Nanobody variants against an Immunity protein 30 domain-containing protein

The target is an Immunity protein 30 domain-containing protein from Lactococcus hodotermopsidis, and the sequence used may be one domain of it. The binder is a nanobody of 124 residues. Every structure and every outcome below is a computational prediction; none was measured in an assay.

Target sequence: MVSNMGKLLEEIKHSLENERDFNKTVNILKPLDEEVLREALICLAIDSQNMNYYFLILQLIQENETWTHHLTASRLLSVSLVSFEGAENIALNHLRRAIELDNDNVELKL

Starting design: QVQLVESGGGLVQAGGSLTLSCVASGRTGSVAIMGWFRQAPGKEREFVAAIYRRSGSTNYADSVKGRFTISRDDAKNTVYLQMNSLKPEETAVYYCAAGYTDTGPGNENLYPYWGQGTQVTVSS

Backbone model:
């Protein structure tokens, strides 16, 4: 069965890994709701172990720094890419920044 | 890299009970949520129940609350849906789904992994 998430994953993977088009991939990601973005990046990074999925969320942060993008970056490193040296510390820095940006968000538990 | 296989579907009379199973395999260690959805003929797929891995918390659609129970056996990488007091309108294909995020349990678009489905038919 092909799901809506499955179609999205194929589109992102093709753009980033087959076409090697980072900027096109950023443009695919920008309009996504954060929950969809987070699930897609986590899933693709688990499968590939490709750090470019982290660099994609970094680019989104650079263009529009939100607490939710930082939470996505933190989860990406701590769930999908935990084996990369420094990943846990960098994930913590993203989480701290997310908390700073959203002082009222009790869902961000340290 | 997670495969889901449902089983336990079949024909049951109204008021009867049935237990569905979903066996997960592959890279299951990071899976945060597993759930059940169903699709009746000519209808949209709808949420039935979900269970969170870490907390063990469950969430149910209002239409099944009190009659259906979702549970998990970690040793077998299996999730169960115990369905009691079944109604004819619950005739559907039941799908198991799994994902990595722990928000929006009823949002099918957040589940990257799906099983092939198992048919449940409730006769009147």
């Amino acid at each position: 069965m092909v799901s809506n998430m499955g179609k999205l994953l194929e589109e992102i993977k093709h753009s980033l890994e087959n076409e090697r088009d980072f900027n096109k991939t950023v443009n695919i990601l920008k309009p996504l709701d954060e929950e969809v973005l987070r699930e897609a990046l986590i899933c693709l990074a688990i499968d590939s172990q490709n750090m470019n999925y982290y660099f994609l969320i970094l680019q989104l942060i650079q263009e529009n720094e939100t607490w939710t993008h930082h939470l996505t970056a933190s989860r990406l490193l701590s769930v999908s890419l935990v084996s990369f040296e420094g990943a846990e510390n960098i994930a913590l820095n993203h989480l701290r920044r997310a908390i700073e940006l959203d002082n009222d968000n009790v869902e961000l538990k340290l | 890299q997670v495969q889901l296989v449902e089983s336990g579907g079949g024909l049951v009379q109204a008021g009867g009970s049935l237990t569905l199973s979903c066996v997960a395999s592959g890279r299951t260690g990071s899976v945060a949520i597993m759930g059940w959805f169903r699709q009746a003929p000519g209808k949209e797929r709808e949420f039935v129940a979900a269970i969170y891995r870490r907390s063990g918390s469950t969430n149910y659609a209002d239409s099944v609350k009190g009659r259906f129970t979702i549970s998990r056996d970690d040793a077998k990488n299996t999730v169960y849906l115990q369905m009691n007091s079944l109604k004819p309108e619950e005739t559907a294909v039941y799908y198991c789904a799994a994902g990595y995020t722990d928000t929006g349990p009823g949002n099918e678009n957040l589940y990257p992994y799906w099983g092939q489905g198992t048919q449940v038919t409730v006769s009147s």

The starting design sits mainly on helical target residues, from N4 to M5 and E35 to D47, with M1 and S3 in a nearby loop. Most of the interface comes from the binder's CDR3. There, Y100 lies against target E39, I42, C43 and I46, and its backbone hydrogen-bonds to E39. T101 also hydrogen-bonds to E39, N109 to N4. L110 covers E35 and V36, P112 fits among M5, E39 and C43, and Y113 touches C43. From CDR1, the R27 side chain reaches the backbone of I46. Framework residues R45 and Y95 rest on M1. Each variant below is compared with the best design so far, called the parent.

Variant 1. Two CDR3 swaps go in together, N109E and P112A. In the parent, N109 hydrogen-bonds to target N4, while P112 makes nonpolar contact around M5, E39 and C43. The pair is predicted to weaken binding to the target by a large margin, and the parent stays. The model finds no reliable placement for either new side chain. Glutamate is longer than asparagine and charged, and alanine is smaller than proline, so either swap could disturb the fit; the pair cannot say which does.

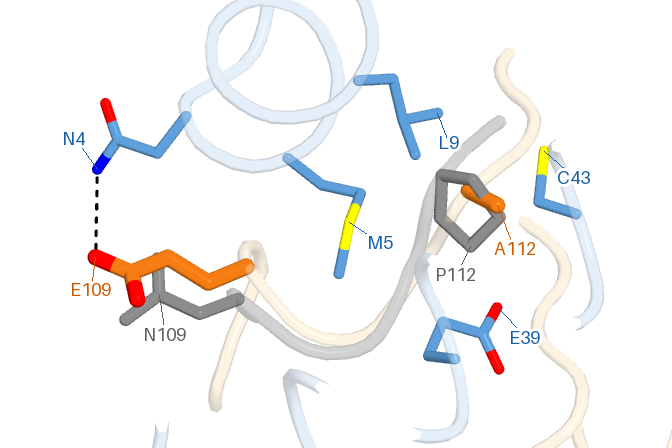
Close-up of N109E and P112A near target residues N4, M5, L9, E39 and C43, with the old side chains gray, the new ones orange and the target blue. Dashes in these pictures mark polar contacts in a single prediction; the discussion ignores those that don't recur across predictions.

Variant 2. The swap is G99R, in CDR3 beside Y100. Glycine has no side chain, and G99 makes only marginal contact with target E39. Against the parent, G99R is predicted to leave the binder a better binder, and it becomes the new parent. R99 still has only slight contact with E39, and two contacts thin out: R27 against I46 and Y100 against E39. The contacts therefore do not account for the gain. One plausible inference is that a positive charge is favorable near the acidic E39.

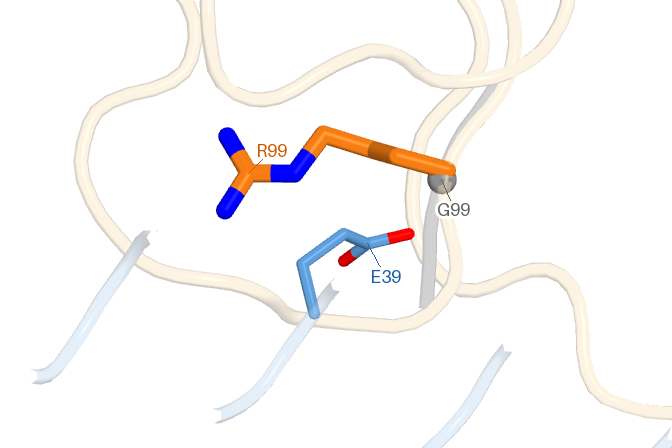
Close-up of G99R beside target residue E39.

Variant 3. The swap is T103V, further along CDR3, where T103 just grazes target E35. Introduced into this binder, T103V is predicted to be a neutral change for binding, so the parent is kept. V103 settles more fully against E35 than threonine did. Valine is close to threonine in size but cannot hydrogen-bond, and a nonpolar side chain probably gains little from touching a charged one.

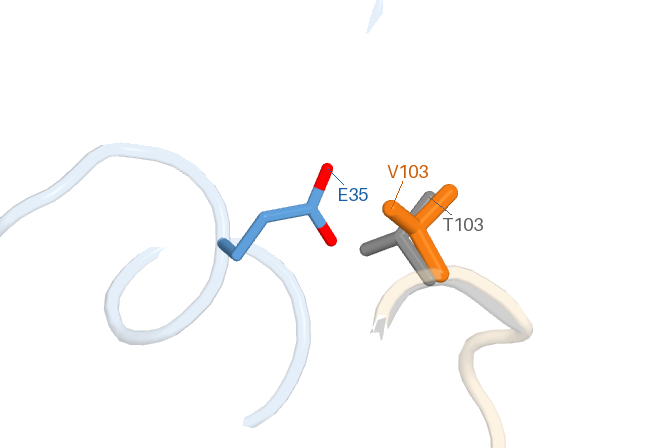
Close-up of T103V beside target residue E35.

Variant 4. Y100D and L110K are made together in CDR3. Y100 lies against I42, C43 and I46 and holds E39 through its backbone; L110 covers E35 and V36. The pair is predicted to weaken binding to the target severely, and the parent stands. Neither new residue is placed with any certainty. Both swaps put a charge where an uncharged side chain met nonpolar target surface, which probably costs contact, though the two effects cannot be separated here.

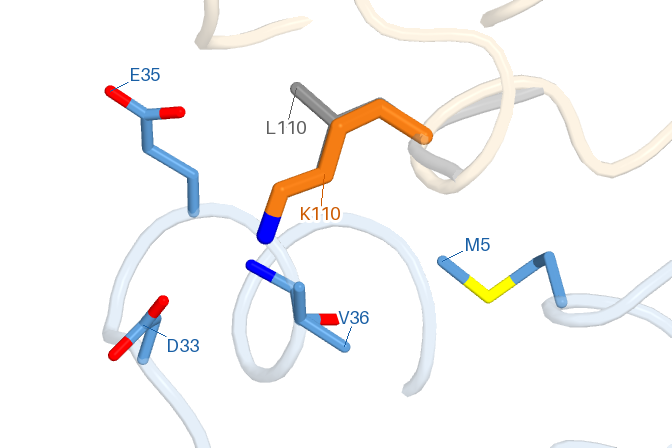
Close-up of L110K, laid onto the earlier design's pose, with target residues M5, D33, E35 and V36.

Variant 5. L110W and Y111I are made together, at neighboring CDR3 positions. L110 covers target E35 and V36, while Y111 has only light contact with S3 and M5. Against the parent, the pair is predicted to leave the binder a much poorer binder, and it is not carried forward. The model cannot place either new side chain dependably. Tryptophan is much bulkier than leucine and may not fit against E35 and V36, but the change at 111 could also contribute.

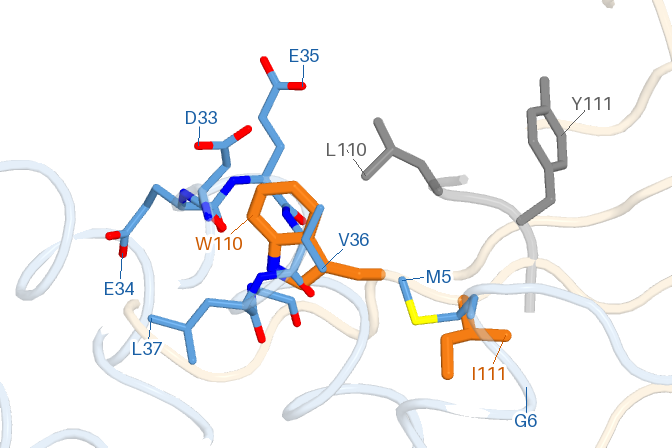
Close-up of L110W and Y111I, laid onto the earlier design's pose, with target residues including M5, E35, V36 and R38.

Variant 6. R27Y in CDR1 is paired with Y100M in CDR3. The R27 side chain hydrogen-bonds to the backbone of target I46; Y100 contacts I42, C43 and I46, with its backbone bonded to E39. Introduced into this binder, the pair is predicted to be a neutral change for binding, and the parent stays in place. Y27 trades the hydrogen bond for contact with the I46 side chain, and M100 keeps every listed contact of Y100. Methionine is also large and nonpolar, which may explain why so little changes. A gain at one position could still be hiding a loss at the other.

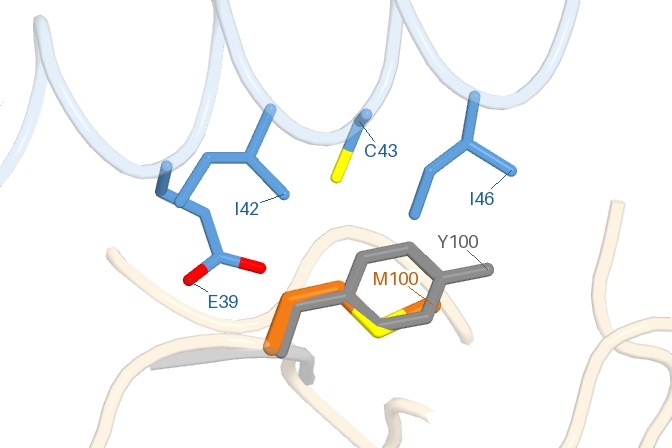
Close-up of Y100M with target residues E39, I42, C43 and I46.

Variant 7. The swap is P112L, alone. P112 sits in CDR3 against target M5, E39 and C43. It is predicted to weaken binding to the target drastically, so the parent is unchanged. No trustworthy position emerges for L112. Leucine is nonpolar like proline, so greasiness alone does not seem to be enough; its larger, more flexible side chain may not suit this spot.

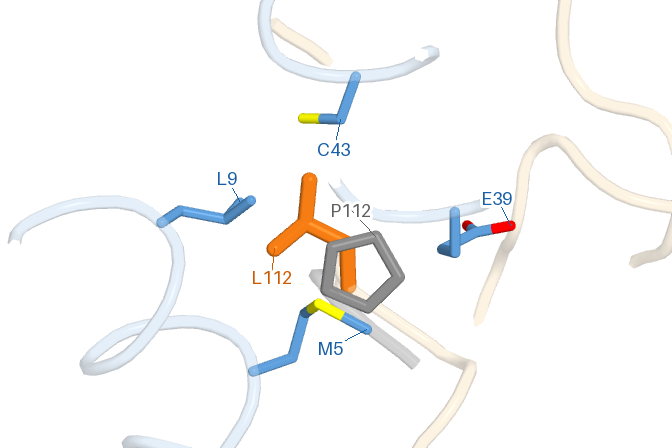
Close-up of P112L with target residues M5, L9, E39 and C43.

Variant 8. The swap is R27A, in CDR1. It removes the long, charged side chain that hydrogen-bonds to the backbone of target I46. Against the parent, R27A is predicted to leave the binder a better binder, and it is carried forward as the new parent. A27 has only a faint contact with I46, so the gain comes despite a lost hydrogen bond. The contacts do not explain it; perhaps holding a long, flexible arginine in place cost more than its bond returned.

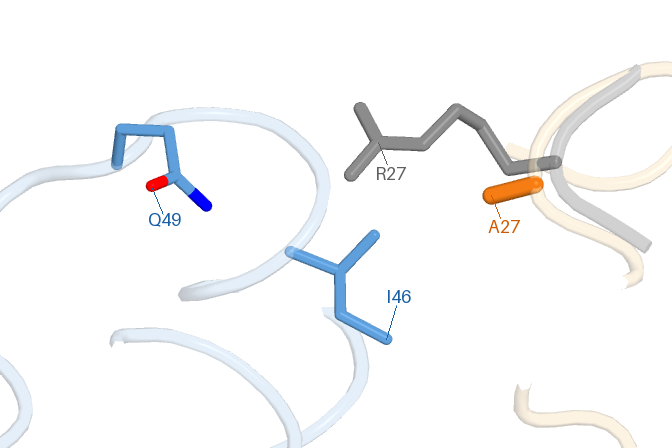
Close-up of R27A with target residues I46 and Q49.

Variant 9. S30V in CDR1 is combined with L110K in CDR3. S30 lightly touches target I46 and V79, and L110 covers E35 and V36. Introduced into this binder, the pair is predicted to be a heavy setback for binding, and the parent remains. Neither V30 nor K110 is placed reliably. L110K again swaps a nonpolar side chain for a charged one and is a plausible cause, but S30V came with it and cannot be cleared.

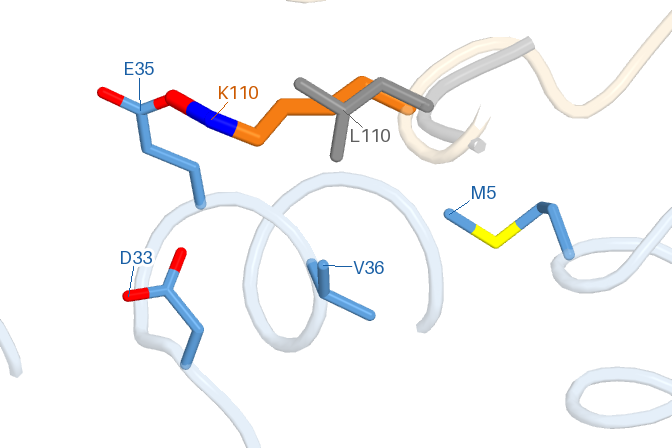
Close-up of L110K with target residues M5, D33, E35 and V36.

Variant 10. The swap is R99Y, at the CDR3 position that gained its arginine in variant 2. R99 still has only slight contact with target E39. R99Y is predicted to weaken binding to the target very strongly, and the parent keeps R99. Y99 has no dependable placement. Tyrosine is large but carries no positive charge, which fits the idea that charge, rather than bulk, is what helps near E39.

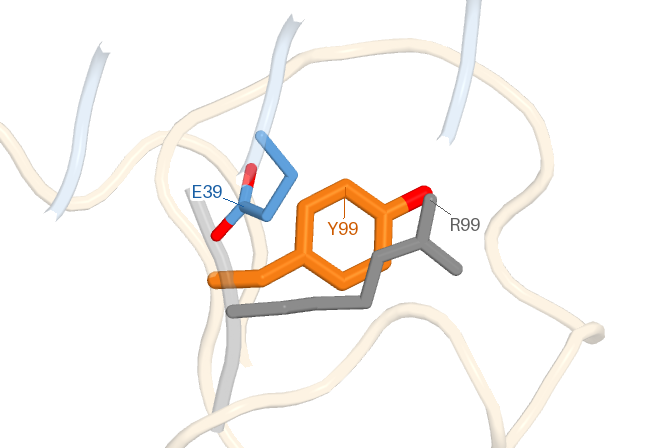
Close-up of R99Y beside target residue E39.

Variant 11. Two CDR3 swaps are made, N109D and Y113M. N109 hydrogen-bonds to target N4, and Y113 lies against C43. Against the parent, the pair is predicted to leave the binder a better binder, and it becomes the new parent. D109 keeps the bond to N4, while M113 holds no steady contact with the target. Elsewhere, R99 now forms a salt bridge with E39, and a hydrogen bond from Q1 to D47 is lost. The new salt bridge may contribute to the gain, but the credit cannot be divided between the two swaps.

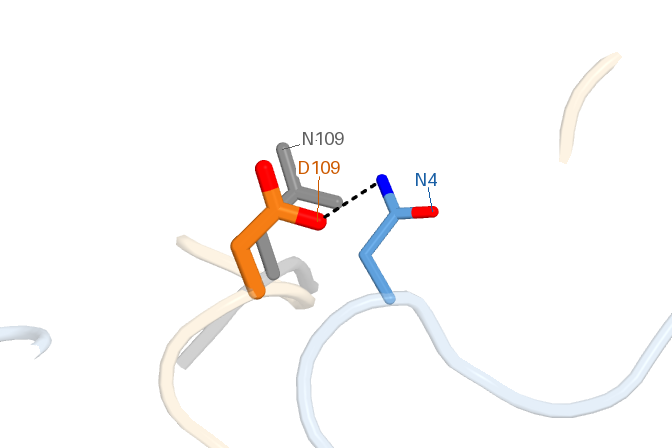
Close-up of N109D beside target residue N4.

Variant 12. Y100G and Y111H are made together in CDR3. Y100 contacts target I42, C43 and I46 and bonds to E39 through its backbone; Y111 lightly meets S3 and M5. Introduced into this binder, the pair is predicted to be a major setback for binding, and the parent stays. Neither new residue has a settled position. Glycine leaves no side chain to meet the nonpolar surface around I42 and I46, a likely cost, although Y111H may add to it.

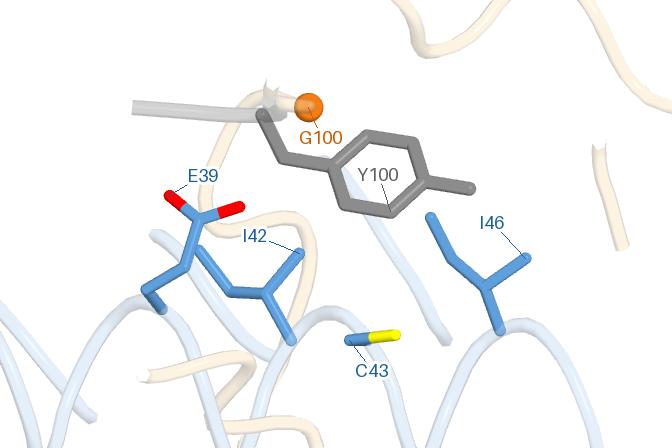
Close-up of Y100G, laid onto the earlier design's pose, with target residues E39, I42, C43 and I46.

Variant 13. Y100M returns, this time alone and in the current parent. Y100 has the same contacts as before: I42, C43 and I46, plus the backbone bond to E39. The swap is predicted to weaken binding to the target greatly, so Y100 is retained. M100 reproduces every one of those contacts, so they do not explain the loss. Methionine lacks tyrosine's aromatic ring and hydroxyl, and either might matter. The same swap looked harmless in variant 6, but there it came with R27Y in a different parent.

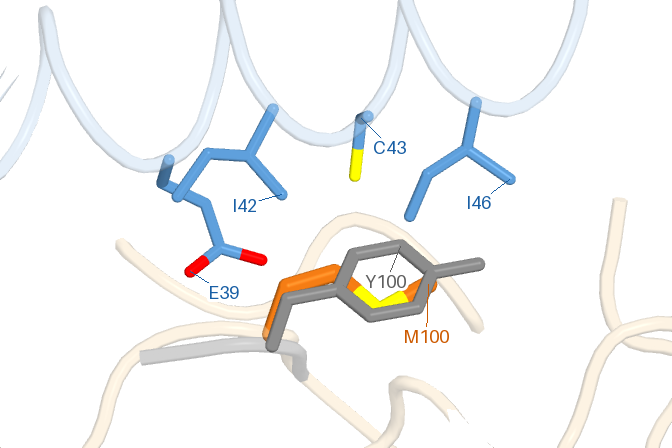
Close-up of Y100M in the current parent, with target residues E39, I42, C43 and I46.

Variant 14. The swap is L110Y, the first change at this CDR3 position made alone. L110 covers target E35 and V36. Against the parent, L110Y is predicted to leave the binder a poorer binder, and leucine stays. Y110 keeps both contacts and adds a hydrogen bond to D33, while Q1 moves against D47. More contacts do not bring better predicted binding here; the larger ring may fit less comfortably than leucine.

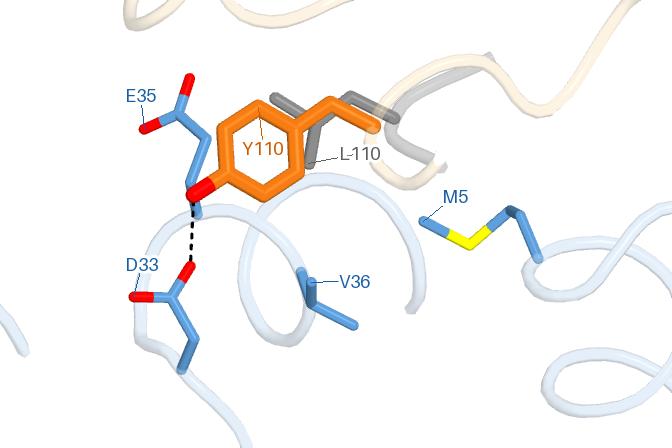
Close-up of L110Y with target residues M5, D33, E35 and V36.

Variant 15. The swap is L110F, at the same position against target E35 and V36. Introduced into this binder, L110F is predicted to be a severe setback for binding, and the parent is kept. F110 still meets E35 and V36, but the salt bridge between R99 and E39 disappears. Phenylalanine is nonpolar like leucine, so its bulkier ring is the likelier problem, and the lost salt bridge may be part of the cost.

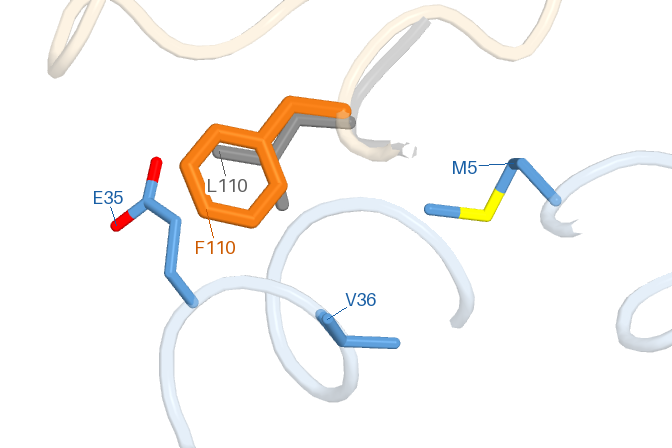
Close-up of L110F with target residues M5, E35 and V36.

Variant 16. The swap is L110R, once more replacing the leucine that covers target E35 and V36. It is predicted to weaken binding to the target by a wide margin, and the parent stands. R110 keeps contact with E35 but loses V36. Q1 gains contact with D47, while framework W114 comes away from S3. An opposite charge beside E35 evidently does not make up for the change, perhaps because V36 needs a nonpolar partner.

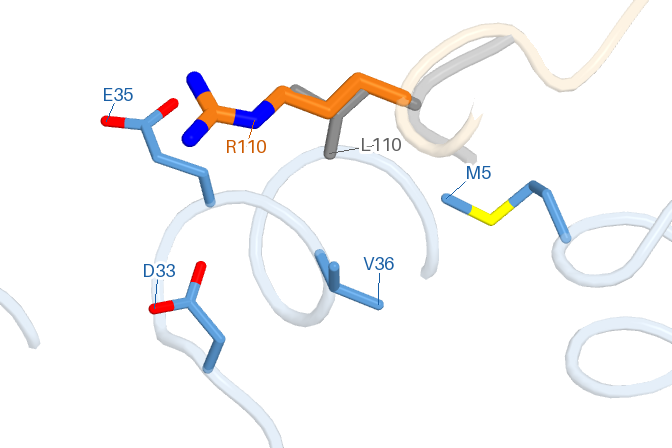
Close-up of L110R with target residues M5, D33, E35 and V36.

The best design overall is the parent set by variant 11. It carries R27A, G99R, N109D and Y113M, and is predicted to bind far better than the starting design.

Final design: QVQLVESGGGLVQAGGSLTLSCVASGATGSVAIMGWFRQAPGKEREFVAAIYRRSGSTNYADSVKGRFTISRDDAKNTVYLQMNSLKPEETAVYYCAARYTDTGPGNEDLYPMWGQGTQVTVSS

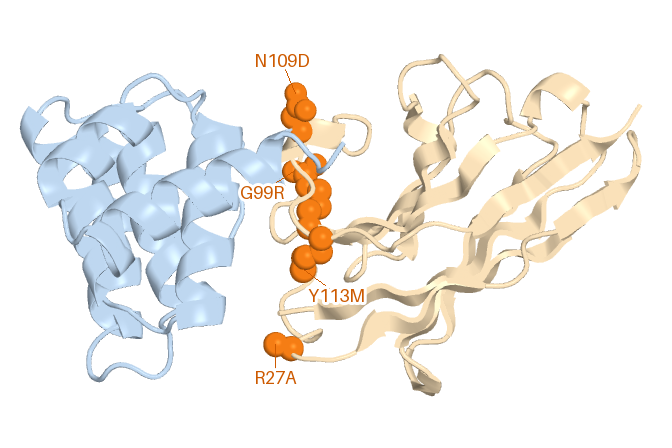
The whole final complex, with the target pale blue, the binder pale orange and the side chains that differ from the start as orange spheres.

What this target wants from a binder, as far as these predictions go, is a CDR3 that pairs nonpolar contact with well-placed polar groups. Position 110 favors leucine against E35 and V36: tyrosine, phenylalanine and arginine all lose when tried alone, and lysine and tryptophan appear only in losing pairs. Position 100 favors tyrosine against I42, C43 and I46. Methionine fails there alone, though it was tolerated once alongside R27Y, and aspartate and glycine were tried only in losing pairs. Position 112 favors proline near M5, E39 and C43; leucine fails alone, and alanine failed only together with N109E.

Near the acidic E39, position 99 favors arginine over both glycine and tyrosine, and T101 adds hydrogen bonds to the same glutamate. At position 109, a short polar side chain that bonds to N4 is favored. Aspartate does this in the best design, though its gain is shared with Y113M. Position 103 accepts threonine or valine equally well, and position 27 does better with a small alanine than with arginine.

The predictions advise against bulky rings or charge at 110 and against trading away P112 or Y100. They also caution against judging a swap by its contacts alone: L110Y gains a hydrogen bond and Y100M keeps all its contacts, yet both are predicted to bind less well.